# A nanobody against ribosome-binding factor A: effects of interface mutations

The binder covers a patch of the target where an exposed loop meets neighbouring helical surface. The patch is mixed: acidic and basic side chains lie close to aliphatic and aromatic ones, so a binder needs both polar partners and well-shaped nonpolar contacts. The target is ribosome-binding factor A from the bacterial FCB group, a protein that assists maturation of the small ribosomal subunit. The binder is a nanobody, a single antibody domain that makes contact mainly through three loops, CDR1 to CDR3.

All structures here are models, and the direction of every change in binding is a computed prediction that no experiment has confirmed.

Target sequence: MAGRRRVERLNEQFRRELMDILQNQVRDPRVGLVTVTHVEVTPDLYHAKVYVTAIDPSTRESTLEGLDIAEPFIRGEIGRRLHIRRAPELHFVWDDTLEHARRIEQLLGEAMREMGPAEADDEEA

Starting nanobody: QVQLQESGGGLVQAGGSLRLSCAASGNTPRIYSMGWYRQAPGKEREFVAAIRRDGKIYYADSVKGRFTISRDNAKNTVYLQMNSLKPEDTAVYYCASDAGIYWGQGTQVTVSS

This is the structural model for those sequences.
């Protein structure tokens, strides 16, 4: 219980600091409109999965390349800001949560239509 | 503080070659990657190539197969070998560290037809 809450606070702390670094220090034009949506830091602090998105999803590949070029600097800066002797390796992944949520809603709607409204006797005219 | 100094720009005919250099000085242990960006008049600055300290290399699609990036860690210097140059490669080329943390002042490359 306490360990989970501490990890969750660490995840949010990473998210805030990463967002600040990306907004204010990294000037590659491919990463200018990136949003860090959430972070998952492993308990041993060796790895962090950093979920990112941008307004234009077609920029996914170029955005992730720009982040990968910047990763060692960002990692060092995170360590300095958070006073961590060994900052975790950052693994940037595209966050498509909204697209997944829309897909699930679409599939549920299709399933409900195939069942028919309550399997009522088909009373079409 | 890091200073980046480009050199090697100039005028060259289409199909020709140029080699750009960028030397880093100052607090160079904090530089993990070095690379090149370019800006043509009236256009936004765009990525060209980068090389990380661990040797990983990235190229923009528009220059793959024509440009080669390399680095000499002993001299804290990165090079861009530009072959098969086209008029559309005309721009000011900027050296940058770590996806744009530090920037050089730029060197003009002009490719005439």

Residues are numbered sequentially along each chain shown. In the starting model, the binder's CDR1 places Y32 against target P72 and F73, while S33 hydrogen-bonds to the backbone of target I69. In CDR2, R52, K56 and Y58 gather around target D68. In CDR3, A99 pairs through its backbone with target R27 and D28, and I101 sits against target Q25, V26 and F73. Framework residues Y37, F47 and W103 complete the contact surface. This starting design is the first reference; each variant is compared with the reference current at that point.

## 1. Y32→I

The mutation Y32→I, in CDR1, makes the modelled interaction far weaker, and the reference is unchanged. In the reference, the Y32 ring rests on target P72 and F73. With isoleucine, the model no longer settles on a reliable binding arrangement. Isoleucine is nonpolar but has no aromatic ring, which may leave this proline and phenylalanine surface poorly covered.

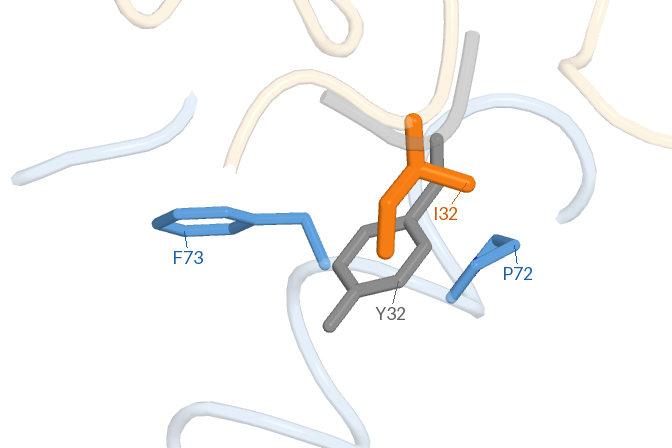
Close-up of Y32→I with target residues P72 and F73; the old side chain is gray, the new one orange and the target's residues blue. Throughout, dashed lines are the polar contacts of just the one model drawn; the text counts only contacts that most of the models share.

## 2. R52→K

The calculation favors R52→K, a CDR2 mutation that exchanges one basic side chain for another. The variant becomes the new reference. Both side chains form a salt bridge with target D68 and a hydrogen bond to its backbone; lysine also lies closely against D68. The likely benefit is that lysine keeps the positive charge this acidic residue calls for while fitting more snugly.

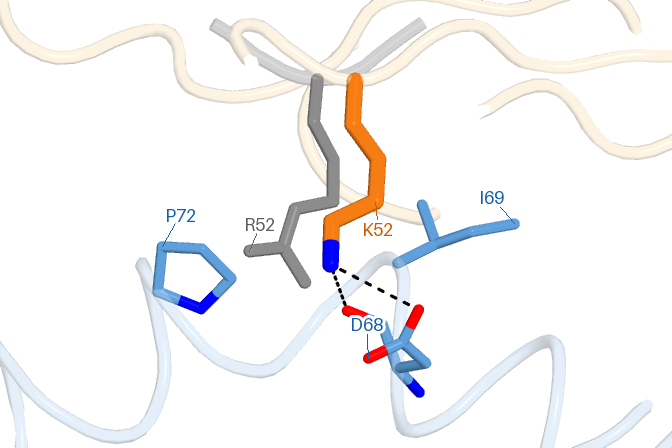
Close-up of R52→K with target residues D68, I69 and P72.

## 3. P29→D

P29→D, in the binder's CDR1, leaves the modelled interaction about the same, so the reference, now carrying K52, stays in place. Neither the binder's proline nor the aspartate replacing it keeps a steady contact with the target. A side chain this detached from the interface probably has little influence on it, even when a charge is introduced.

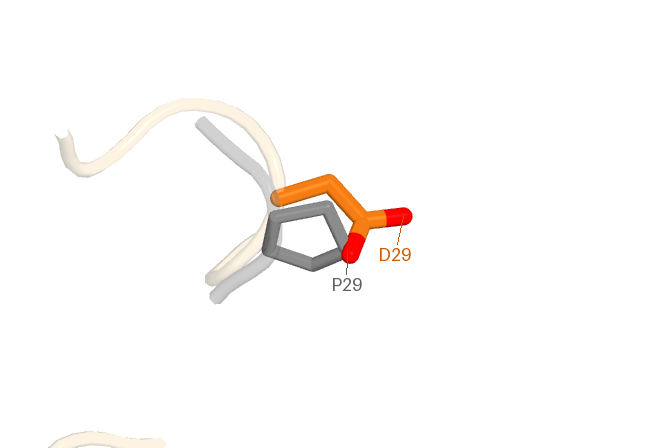
Close-up of P29→D, with no target residue near enough to be drawn.

## 4. Y32→V

With Y32→V, the modelled interaction gets far weaker, and the reference is retained. The CDR1 tyrosine lies against target P72 in the reference; once valine replaces it, no dependable placement of the binder emerges. Valine, like isoleucine, is a nonpolar side chain without a ring, so the two variants together suggest that greasiness alone does not replace the tyrosine here.

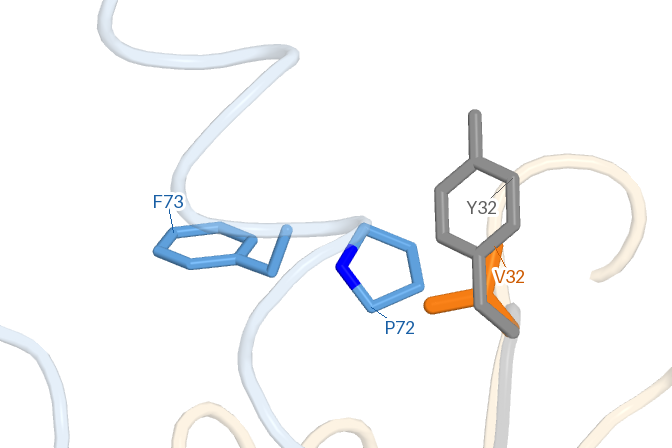
Close-up of Y32→V with target residues P72 and F73.

## 5. G100→L

G100→L, in CDR3, is strongly disfavored by the calculation and is not carried forward. The glycine has only slight contact with target Q25, R27 and D28. Adding leucine's bulky side chain costs the model its confident pose. A plausible reason is lack of space: glycine has no side chain to accommodate where CDR3 runs close to the target loop.

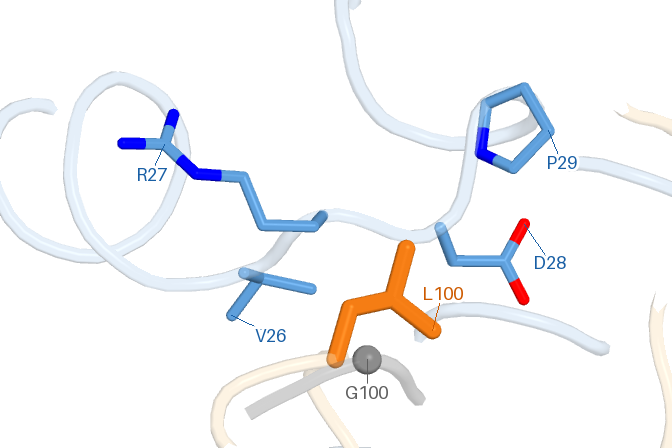
Close-up of G100→L, laid onto the earlier design's pose, with target residues V26, R27, D28 and P29.

## 6. R30→E

The CDR1 mutation R30→E reverses a charge, and the modelled interaction becomes far weaker; the reference stays. The binder's R30 sits near target R80, a pairing of like charges that glutamate might have been expected to relieve. Instead, the predicted binding mode becomes unreliable. The contacts seen in the reference do not explain this result.

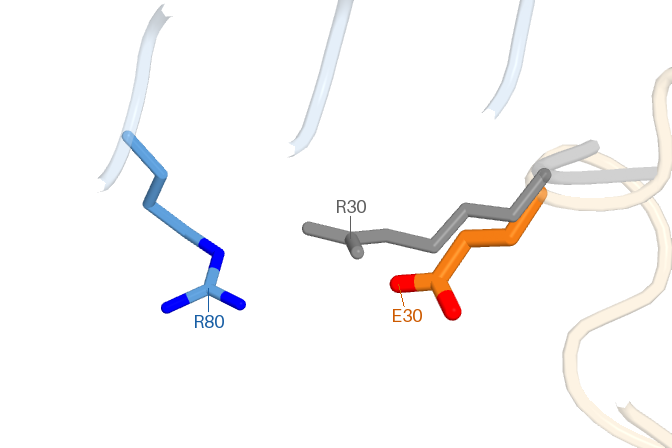
Close-up of R30→E with target residue R80.

## 7. Y58→W

Replacing one aromatic residue with another in CDR2, Y58→W is disfavored by a wide margin, leaving the reference as it was. Y58 lies along target E65, D68 and I69 and also hydrogen-bonds to D68. The tryptophan variant has no trustworthy pose. Tryptophan keeps an aromatic surface but is larger and lacks tyrosine's hydroxyl, either of which could upset this combined polar and nonpolar contact.

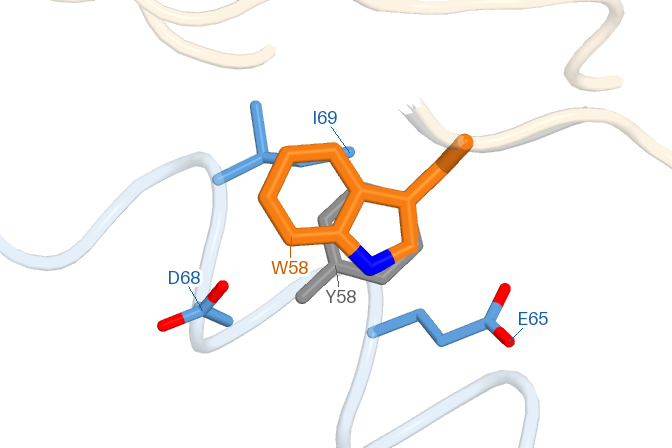
Close-up of Y58→W, laid onto the earlier design's pose, with target residues E65, D68 and I69.

## 8. D98→S

D98→S, at the start of the CDR3 contact region, yields a far weaker modelled interaction, so the reference does not change. In the reference, D98 lies against target F73. With serine there, the calculation cannot place the binder with confidence. Serine is smaller as well as uncharged; this variant alone cannot show which difference matters.

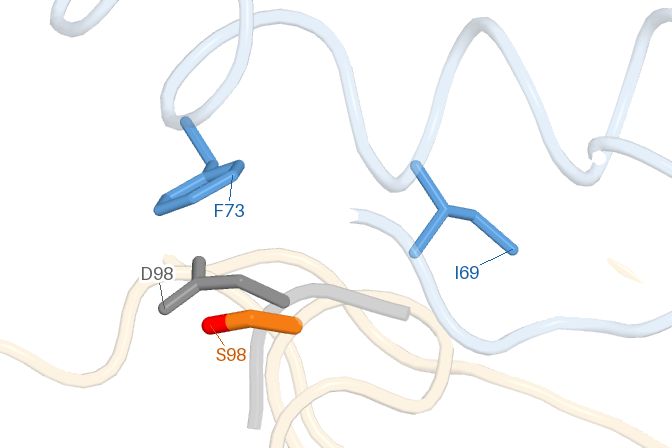
Close-up of D98→S with target residues I69 and F73.

## 9. I101→V

The modelled interaction gets stronger with I101→V, a CDR3 mutation that trims an aliphatic side chain. This variant becomes the reference, now carrying K52 and V101. Isoleucine touches target Q25, V26 and F73; valine gives up the Q25 contact but keeps V26 and F73. The smaller side chain may simply fit better against the nonpolar pair, with little lost by leaving the polar glutamine.

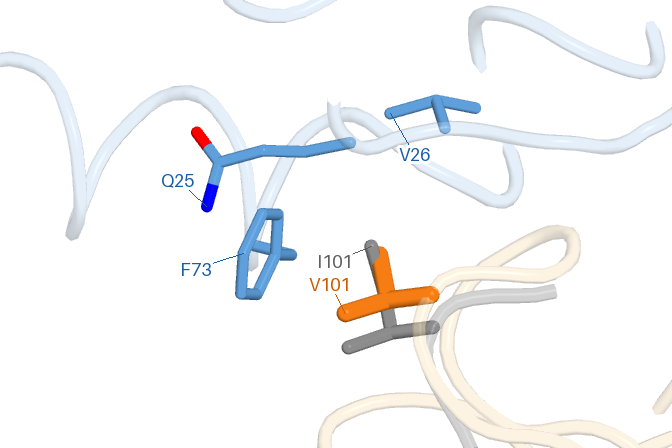
Close-up of I101→V with target residues Q25, V26 and F73.

## 10. D98→N

D98→N removes the charge from this CDR3 side chain, and the predicted interaction is essentially unchanged. The reference is kept. Asparagine holds the same contact with target F73 that aspartate makes. Since the two side chains are nearly equal in size, the result suggests that the negative charge matters little here, and that the smaller size of serine is the likelier problem in D98→S.

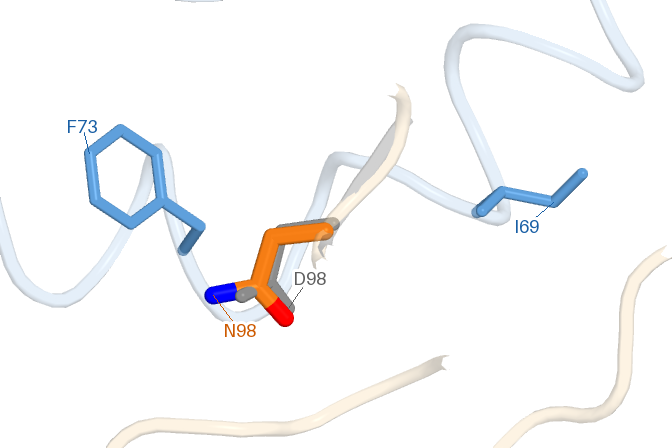
Close-up of D98→N with target residues I69 and F73.

## 11. G100→Q

A polar side chain is added to CDR3 by G100→Q, and the modelled interaction becomes far weaker. The reference remains. There, the backbone of G100 hydrogen-bonds with the backbone of target R27, but the glutamine variant has no well-defined pose. As with leucine, a side chain probably crowds this close backbone approach, and polarity does not rescue it.

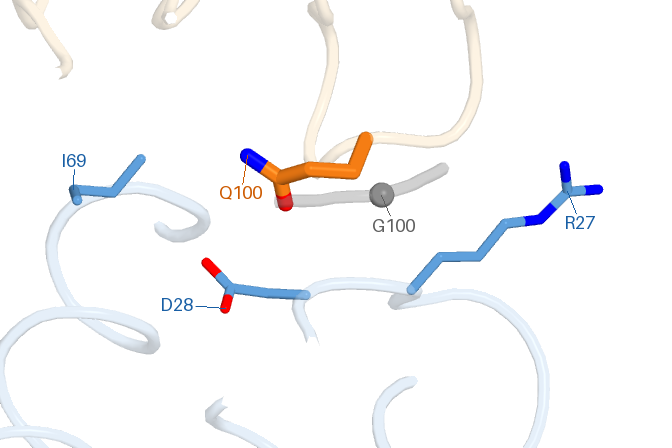
Close-up of G100→Q with target residues R27, D28 and I69.

## 12. S33→F

S33→F puts a large aromatic group in CDR1 and is heavily disfavored by the calculation; the reference is not replaced. S33 hydrogen-bonds to the backbone of target I69. Phenylalanine's side chain cannot form that bond and is much larger, and the predicted complex loses its definition. Either difference could account for the loss.

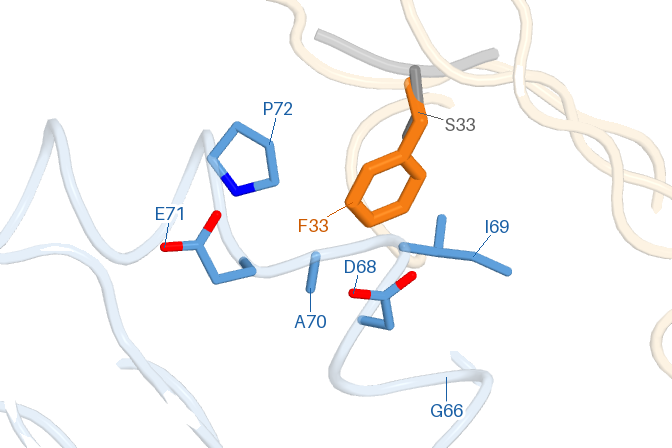
Close-up of S33→F, laid onto the earlier design's pose, with target residues G66, D68, I69, A70, E71 and P72.

## 13. S33→M

At the same CDR1 position, S33→M also leaves the modelled interaction far weaker, and the reference carries on unchanged. The serine's hydrogen bond to the backbone of target I69 is again at stake, and no convincing pose survives. Methionine is more flexible than phenylalanine, yet it too is bulky and nonpolar, which appears ill-suited to the serine's place.

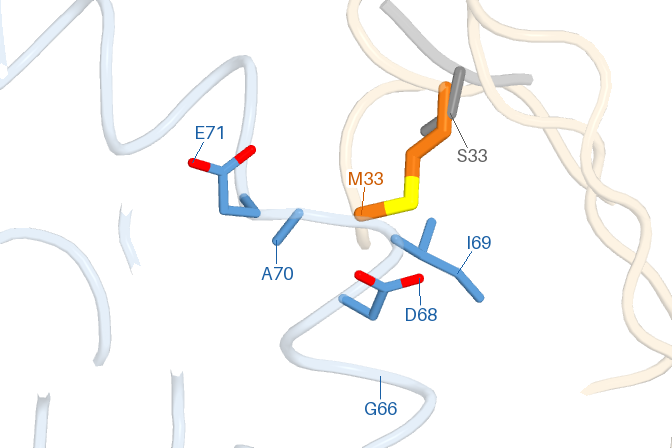
Close-up of S33→M, laid onto the earlier design's pose, with target residues G66, D68, I69, A70 and E71.

## 14. G100→Y

G100→Y, which introduces an aromatic side chain into CDR3, is strongly disfavored, and the reference stands. The glycine's backbone pairing with target R27 is no longer part of any confidently modelled complex. Aliphatic, polar and aromatic replacements have now all fared badly at this position, which points to the presence of a sizeable side chain, rather than its chemical type, as the likely difficulty.

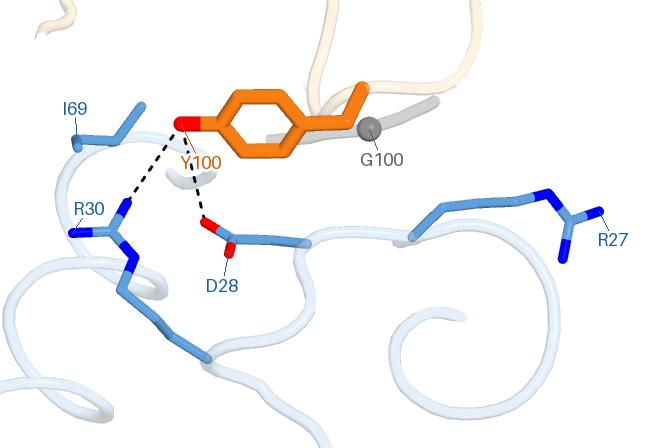
Close-up of G100→Y with target residues R27, D28, R30 and I69.

## 15. A99→M

The interaction is predicted to weaken with A99→M, though less drastically than in the variants that lose their pose. The reference is retained. Methionine keeps A99's backbone hydrogen bonds with target R27 and D28 and its contacts with D28, I69 and A70. The losses lie elsewhere: binder F47 and A50 no longer touch target I69, and K56 loses its salt bridge with D68. The longer side chain may shift the binder slightly away from these partners.

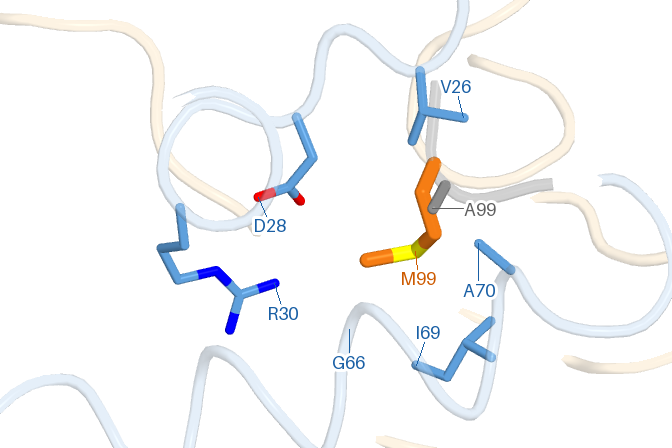
Close-up of A99→M with target residues V26, D28, R30, G66, I69 and A70.

## 16. S33→D

S33→D brings a negative charge into CDR1 and makes the modelled interaction far weaker, so it is not adopted. The serine's link to the backbone of target I69 gives way to an uncertain placement. Aspartate is polar, unlike phenylalanine and methionine, so polarity alone seems insufficient; its charge and extra size may both count against it.

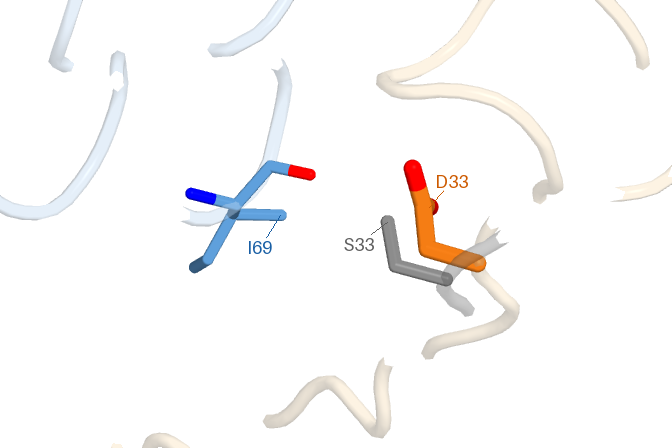
Close-up of S33→D with target residue I69.

## 17. Y58→R

Y58→R, in CDR2, leaves the modelled interaction far weaker, and the reference is unchanged. Unlike tryptophan here, arginine does show defined contacts: a salt bridge with target D68 and contact with I69. However, tyrosine's contact with E65 disappears, as does the salt bridge between binder K56 and D68. The new charge pairing apparently does not repay these losses, perhaps because two basic side chains now compete for one acidic partner.

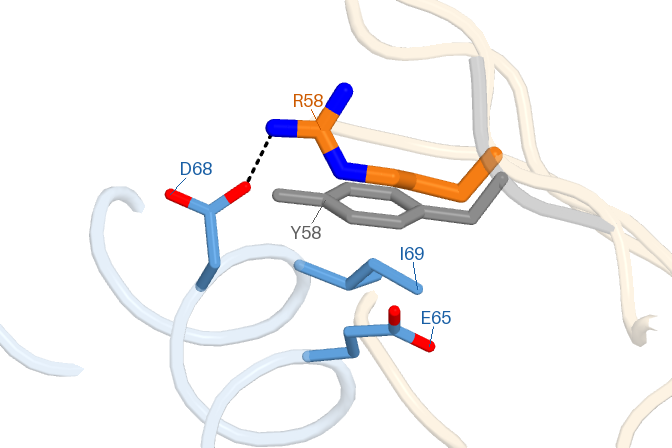
Close-up of Y58→R with target residues E65, D68 and I69.

## Final design and what the target favors

The overall best design carries R52→K and I101→V, and its modelled interaction is far stronger than that of the starting nanobody.

Final nanobody: QVQLQESGGGLVQAGGSLRLSCAASGNTPRIYSMGWYRQAPGKEREFVAAIKRDGKIYYADSVKGRFTISRDNAKNTVYLQMNSLKPEDTAVYYCASDAGVYWGQGTQVTVSS

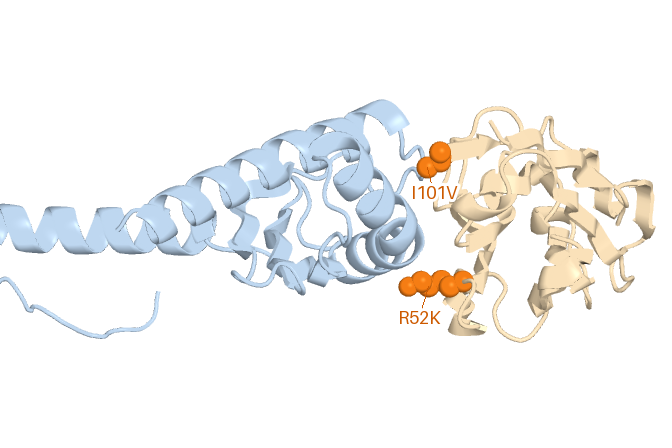
The whole final complex, with the target pale blue, the binder pale orange and the side chains that differ from the start shown as orange spheres.

The predictions favor a binder that meets target D68 with positive charge and surrounds it with close nonpolar contacts. At position 52, lysine is preferred to arginine. K56 adds a second salt bridge to D68, though it was never varied itself. Position 58 favors tyrosine, which combines an aromatic face with a hydrogen bond; neither a larger ring nor a positive charge substitutes for it.

Against target P72 and F73, position 32 favors tyrosine over branched aliphatic residues. Valine is preferred to isoleucine at 101, beside V26 and F73. Position 98 tolerates aspartate or asparagine, but not the smaller serine.

Where the chains run close together, small residues are favored: serine at 33, alanine at 99 and glycine at 100. Bulk is best avoided at all three, although at 33 the effects of size, charge and a lost hydrogen bond cannot be separated. Reversing the charge at position 30 is also disfavored, for reasons the contacts leave open. Position 29, away from the interface, offers little leverage in the one substitution tested.